Design review of a minibinder against an Imm33 domain protein

The target was an immunity protein Imm33 domain-containing protein from Actinomycetes, possibly a single domain of it. Its site combined hydrophobic side chains on strands and short helical stretches with an alanine- and proline-bearing loop and several acidic residues.

Target sequence: MDYPICIENAGTCLVTSSVLGREARVQFMVREPSAAPGDTGWRFMSQIDTDETLQDPSAWHVVDYNLACALEPALIGIWSFEVGSDLQLVDVDGRPQIWDTPSGQEISYETSICRPRRPPESSRDSPDRCQIGSSTSSASG

Starting design, a 65-residue minibinder: QNRWRRMRRRYRRRAKKITLLIYQRMLERGEYGMLGMTEEEHKALLARMQPEVAAAMAAAEEEED

A model of the two together, with the target as the first chain:
């Protein structure tokens, strides 16, 4: 799946099959301690996920955080939230609201529209290279 | 709601193991690029995760009463 790069070097996250396949919108967002270099710790689940889904490793997928943002733009604004965050996404009349699960309170988050970010100006880029963030193999290094 | 709270609690008790198994599956499938790792680095990661997961599962079993 091709997707824009909204956050440079954002890292990876886990999403369930229902989120990745767009069967249901992301509803539950938790940030666990990082398990590996590059892992943000973010884990995204939908309202149709079951206990069996969450306990089944084959129902989870490692994806670039920017891919998750393409599936759900509200995730752009929470990328920097602290480990231990436990959030829910509620759609009210087409507007996503994010709630803090422990307190049950709506929280503010930046509602940036994802726009491909250009790197700091170092030179003019070749016109033949668009920033298409597929799941590329790691660049060396 | 109460269903999500129970599911989340059960997920959290096993979260480290689930993540380990996900990464094991990725190694089996040759999916190294997503983690930015060579095969050797991936194997080393799994080896580091094993004792942490084992401790978490032992603690979770003590709480099943």
């Amino acid at each position: 799946m091709d997707y824009p790069i909204c956050i440079e070097n954002a890292g990876t996250c886990l999403v369930t099959s229902s989120v990745l396949g767009r069967e249901a919108r992301v509803q539950f967002m938790v940030r666990e301690p990082s398990a590996a270099p590059g892992d943000t710790g973010w884990r995204f689940m939908s309202q149709i996920d079951t206990d069996e889904t969450l306990q089944d490793p084959s129902a989870w997928h490692v994806v670039d955080y920017n891919l998750a943002c393409a599936l759900e733009p509200a995730l752009i604004g929470i990328w920097s939230f602290e480990v231990g965050s436990d959030l829910q996404l509620v759609d009210v009349d087409g507007r996503p609201q994010i709630w803090d699960t422990p307190s049950g309170q709506e929280i503010s988050y930046e509602t940036s529209i994802c726009r491909p970010r250009r790197p700091p100006e170092s030179s003019r880029d070749s016109p033949d290279r668009c920033q298409i963030g597929s799941s590329t193999s790691s660049a060396s290094g | 709601q109460n269903r999500w709270r129970r599911m989340r609690r059960r997920y959290r008790r096993r979260a480290k193991k689930i993540t380990l198994l996900i990464y094991q599956r990725m190694l089996e499938r040759g999916e190294y690029g997503m983690l930015g790792m060579t095969e050797e680095e991936h194997k080393a990661l799994l080896a580091r995760m094993q004792p942490e997961v084992a401790a978490a599962m032992a603690a979770a079993e003590e709480e099943e009463d």

All structures were predicted, and each effect reported here rests on a computed assessment of the interface, not a measurement.

The binder's first helix supplied most of the starting interface, running from W4 on target F28 and M45 to Y23 on target A35, A36 and V62. The second helix, the following loop and the third helix added smaller contacts. Each step mutated the parent, meaning the best design so far. Throughout, mutated residues belong to the binder, and the partners they touch belong to the target.

The first step combined R3W and R14I in the first helix. R3 had no steady contact, while R14 hydrogen-bonded to target Q55. The predicted effect on binding was unfavorable. W3 lay against target F28 and D49, and I14 still touched Q55, but the hydrogen bonds to Q55 from both position 14 and binder R10 disappeared. The added aromatic contact may not have repaid those polar losses.

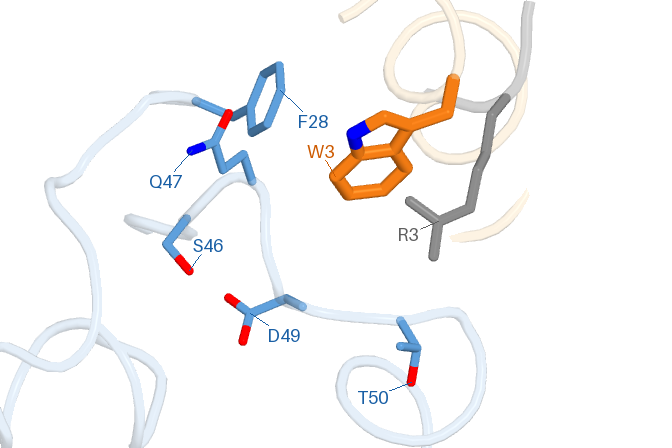
R3W near target F28, Q47 and D49, with the old side chain gray, the new one orange and target residues blue. Dashes in these pictures mark polar contacts in a single prediction; the text follows the consensus of the predictions, so the two can differ.

Next came W4F and G33Q. W4 rested on target F28 and M45, and G33, in the second helix, had no regular partner. The variant was dropped as a weaker predicted binder. F4 kept F28 but exchanged M45 for Q47, and Q33 stayed unengaged. The larger indole probably spanned F28 and M45 better, though a cost from replacing glycine could not be excluded.

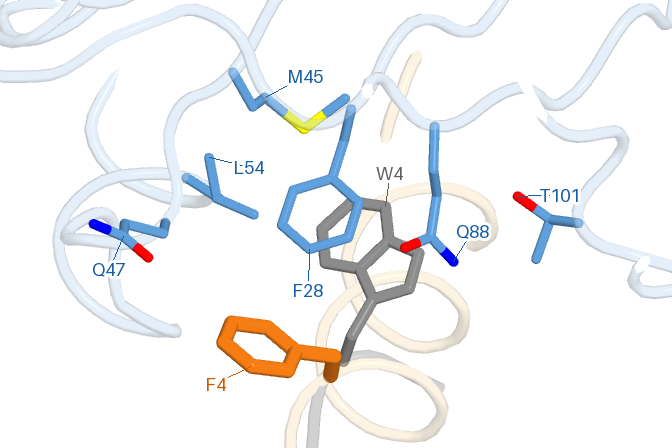
W4F beside target F28, M45 and Q47.

Y11L and G36H changed a first-helix tyrosine lying against target L54 and W60 and a loop glycine with no steady contact. Given these mutations, the variant was expected to fall far short of the parent in binding. It could not be placed reliably on the target, so no contacts explained the result. Leucine may have been too short to replace the ring, or the loop may have needed glycine's flexibility.

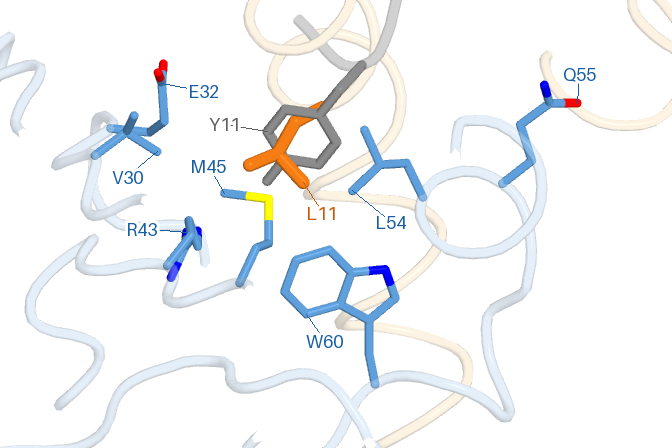
Y11L among target E32, R43, L54 and W60.

L21F and M34K followed. L21 touched target P57, while M34, in the second helix, covered target T12, V62 and V63. The prediction was a worse binder. F21 stayed on P57, but K34 only grazed T12 and V62, and a new salt bridge from binder R12 to target E32 did not rescue the pair. A charged side chain seemed poorly suited to the valine patch.

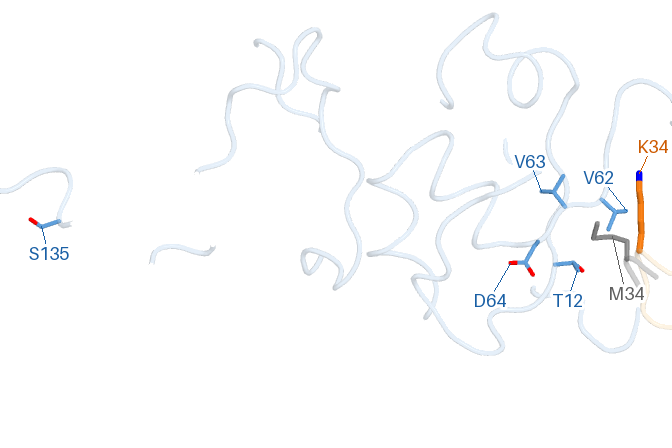
M34K near target T12, V62, V63 and D64.

L21Q and I22E altered neighbors that both met target P57, with I22 also reaching L14 and W60. Carrying them, the modelled complex appeared far less stable than the parent's. No trustworthy binding arrangement emerged. A plausible cause was the cost of stripping water from polar groups, especially a carboxylate, against such a hydrophobic surface.

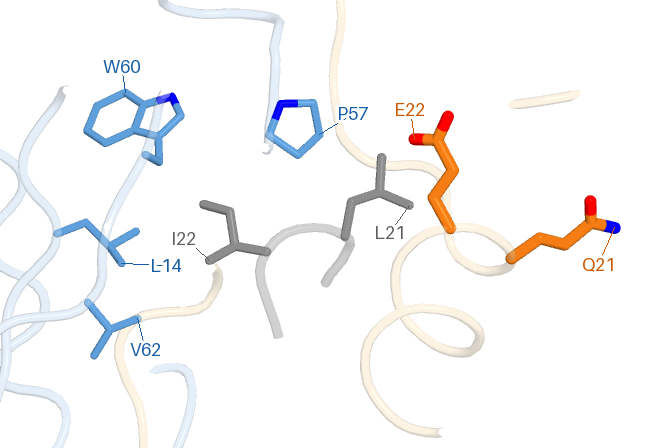
I22E and L21Q, with the variant laid onto the earlier design's pose, near target L14, P57, W60 and V62.

R12E and G36Q replaced a first-helix arginine that just brushed target E32 and, again, the loop glycine. Predicted affinity went down. E12 remained at the edge of E32 and Q36 found no partner, while binder Y23 lost target A35 and binder M34 lost target V62. Repulsion between the glutamates or a change in the loop's shape could each have contributed.

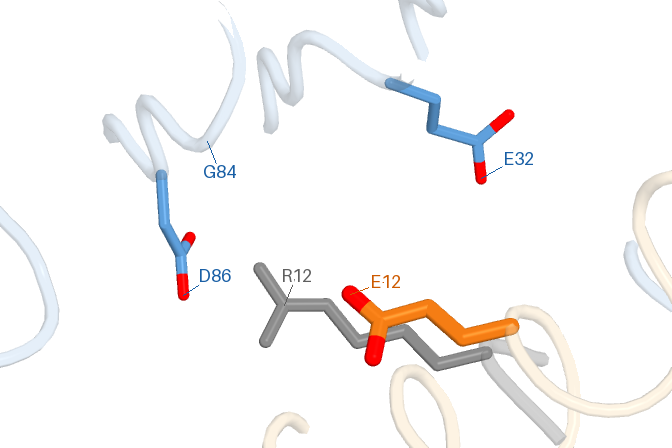
R12E near target E32, G84 and D86.

R10N and M26F both fell in the first helix. R10 formed a salt bridge with target D51 and a backbone hydrogen bond with Q55, and M26 leaned on target V62. The computed call on binding was unfavorable. N10 hydrogen-bonded to D51 and F26 kept V62, with gains and losses elsewhere. The short, neutral asparagine probably offered this acidic spot less than arginine had.

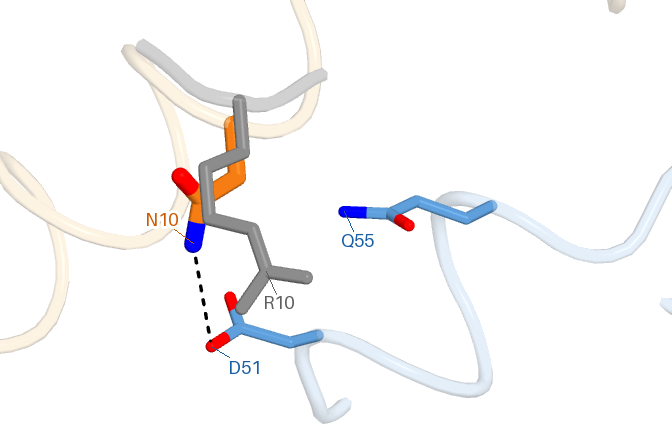
R10N beside target D51 and Q55.

T19I and H42M were then applied to the still unchanged starting design. T19, in the first helix, made only glancing contact with target L14, A35 and R43, and H42, in the third, had no steady contact. This variant was a keeper, predicted to bind better, and became the parent. I19 settled against L14 and A35, although binder Y23 lost target V62 and binder M34 lost target V63. Isoleucine likely filled a hydrophobic space that threonine had left open. M42 had no steady contact either, but an indirect contribution remained possible.

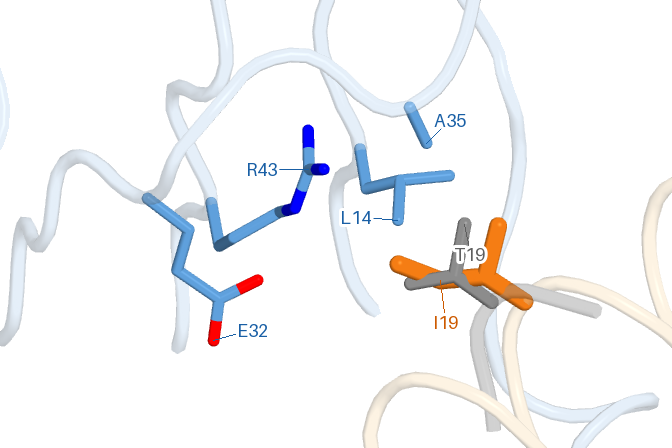
T19I among target L14, E32, A35 and R43.

The next step paired Y11F with I22V. In the new parent, Y11 hydrogen-bonded to target E32 as well as touching L54 and W60, and I22 still met L14, P57 and W60. The variant was expected to bind less well than the parent. F11 spread across target V30, R43, M45, L54 and W60 but had no hydroxyl for E32, and V22 retained only P57. Either the missing hydrogen bond or valine's shorter reach could have accounted for the decline.

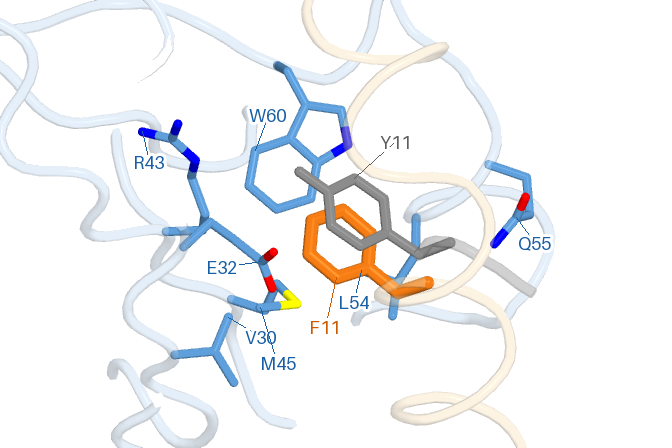
Y11F among target V30, E32, R43, M45, L54 and W60.

R10H and I18H replaced the arginine paired with target D51 and a first-helix isoleucine resting on target Q55. The result was a far worse predicted binder. H10 hydrogen-bonded to D51, H18 bonded to the backbone of target L54 and Q55, and binder R6 picked up a salt bridge to D51. Mostly neutral histidine may have been a poor substitute for arginine, but the contacts did not explain the size of the loss.

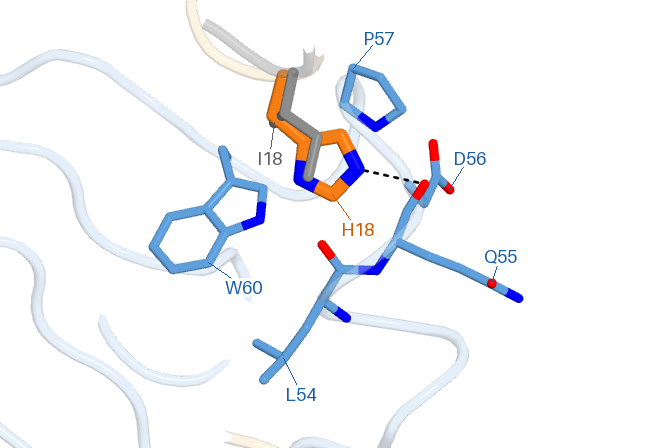
I18H near target L54, Q55, P57 and W60.

Y11M and L21F revisited the tyrosine at target E32, L54 and W60 and the leucine on P57. With both, the complex appeared far less stable in the prediction. M11 reached target V30, M45 and W60 but gave up E32 and L54. F21 held P57 while binder I22 lost it. Every replacement for Y11 had lacked its hydroxyl, suggesting that a ring with a polar tip suited this spot, though none was tested alone.

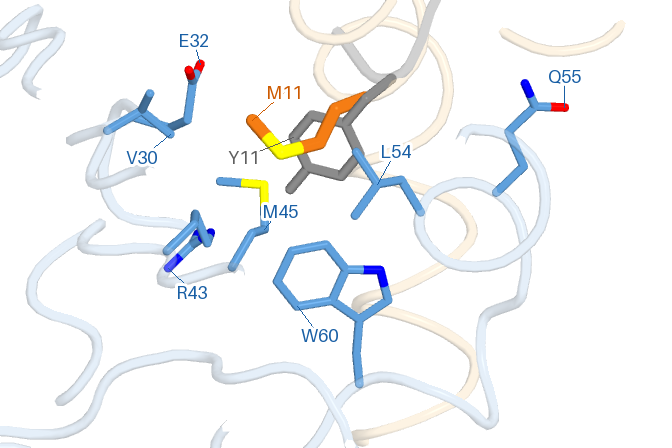
Y11M among target V30, E32, M45, L54 and W60.

R8K and R14F changed two first-helix arginines, one salt-bridged to target D86 and the other hydrogen-bonded to Q55. Predicted affinity stayed about the same, and the parent was retained. K8 preserved the bridge and F14 lay against Q55. Binder L35 gained contacts with target A36 and G38, while binder R10 lost its bridge to target D51. Lysine apparently supplied the charge D86 needed, and the other shifts may have cancelled out.

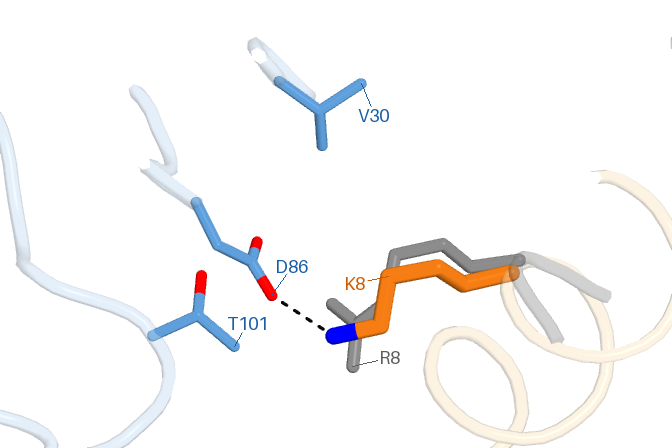
R8K near target V30, D86 and T101.

M7D and Y23H sat far apart on the first helix. M7 nestled among target T50, D51 and L54, and Y23 covered target A35 and A36. The predicted effect on binding was strongly unfavorable. D7 brought a negative charge close to D51 and lost T50 and L54, while H23 scarcely reached A36. Charge repulsion and reduced packing probably compounded each other.

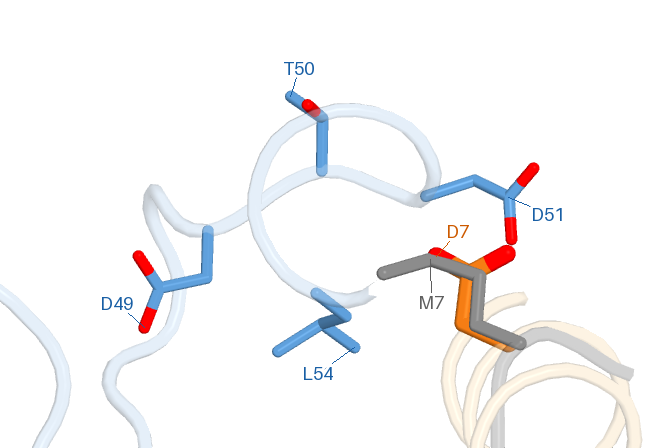
M7D beside target D49, T50, D51 and L54.

M34V and L35K altered the second helix, where M34 touched target V62 and L35 skimmed T12, A36, G38 and V62. The variant was set aside, with weaker binding predicted. V34 met T12 in place of V62, and K35 approached target N9, T12 and D64 without forming a salt bridge. As with M34K, losing methionine's long nonpolar reach to V62 was a plausible cost.

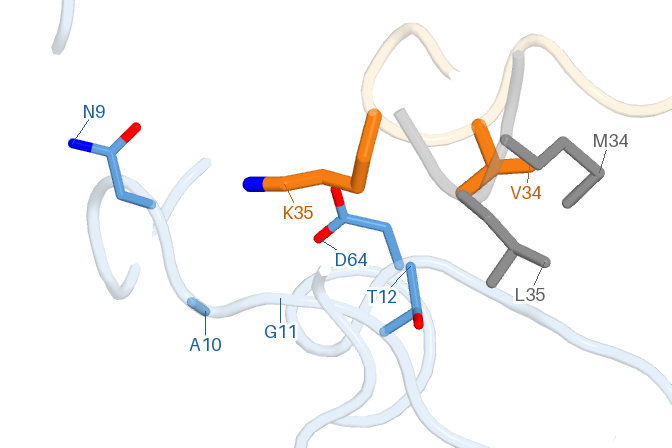
L35K and M34V, with the old binder laid onto the new pose, near target N9, T12 and D64.

R12L and L45H came next. R12 lay at the fringe of target E32 and D86, and L45, in the third helix, rested on target A36. Given this pair, the variant was expected to surpass the parent in binding, and both mutations were carried forward. H45 kept A36 and added a hydrogen bond to the backbone of A35, while L12 only brushed E32. Binder W4 gained target V30 and a hydrogen bond to D86, and binder I18 gained target P57. Histidine may have helped by satisfying an exposed backbone group, but the credit could not be divided.

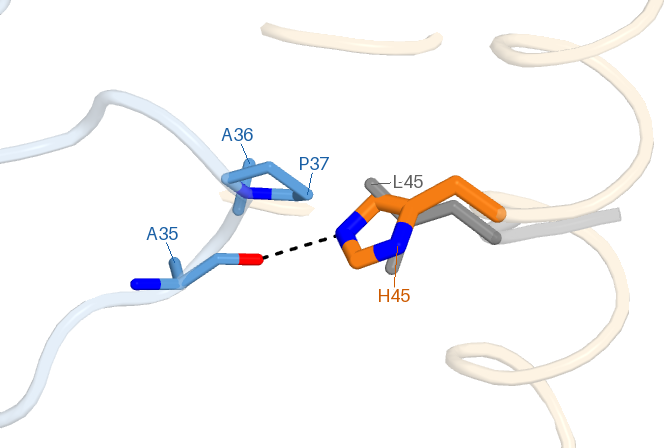
L45H beside target A35, A36 and P37.

A15S and E31L changed a first-helix alanine in faint contact with target E32 and a second-helix glutamate with no steady partner. The prediction was essentially no change in binding, so the parent stood. S15 hydrogen-bonded to E32 and L31 remained unengaged, while binder Y11 gained target R43 and binder L35 lost target A36. The new hydrogen bond may merely have replaced one to water.

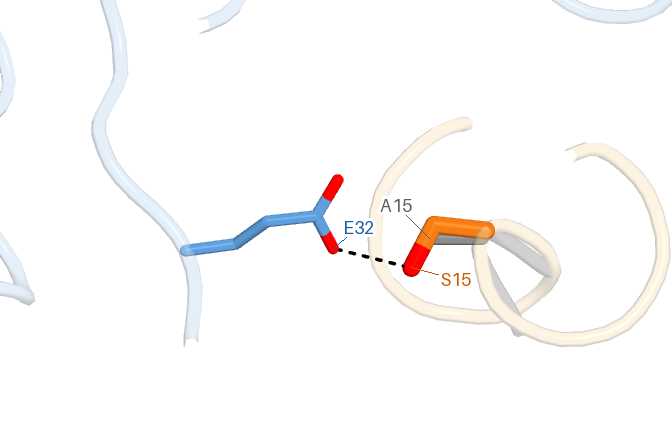
A15S beside target E32.

The best design overall carried T19I, H42M, R12L and L45H. It was predicted to bind far better than the starting design, with a confidently modelled interface.

Final sequence: QNRWRRMRRRYLRRAKKIILLIYQRMLERGEYGMLGMTEEEMKAHLARMQPEVAAAMAAAEEEED

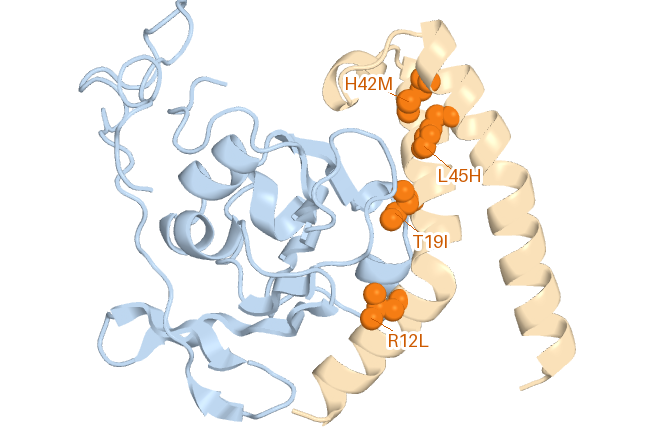
The whole final complex, with the target pale blue, the binder pale orange and the side chains changed by R12L, T19I, H42M and L45H as orange spheres.

Because mutations came in pairs, preferences at single positions remained inferences. The predictions favored a first helix with a substantial hydrophobic face: W4 on target F28, V30 and M45, M7 on target T50 and L54, and I18, I19, L21 and I22 around the target's L14, P57 and W60 patch. They favored tyrosine at binder position 11, joining ring packing to a hydrogen bond with target E32, and positive charge opposite the acids, with arginine or lysine at 8 for target D86 and arginine at 10 for target D51. Binder Y23 and H45 suited the target's A35 and A36 loop, and methionine at 34 suited target V62 and V63.

The predictions disfavored designs with acidic residues at binder positions 7, 12 or 22, smaller side chains at 4, 11, 22 or 23, or lysine or valine at 34. Extra contacts alone did not reliably improve predicted binding. Both gains came from variants that left the main contact side chains of the first helix in place and engaged the target more closely around A35.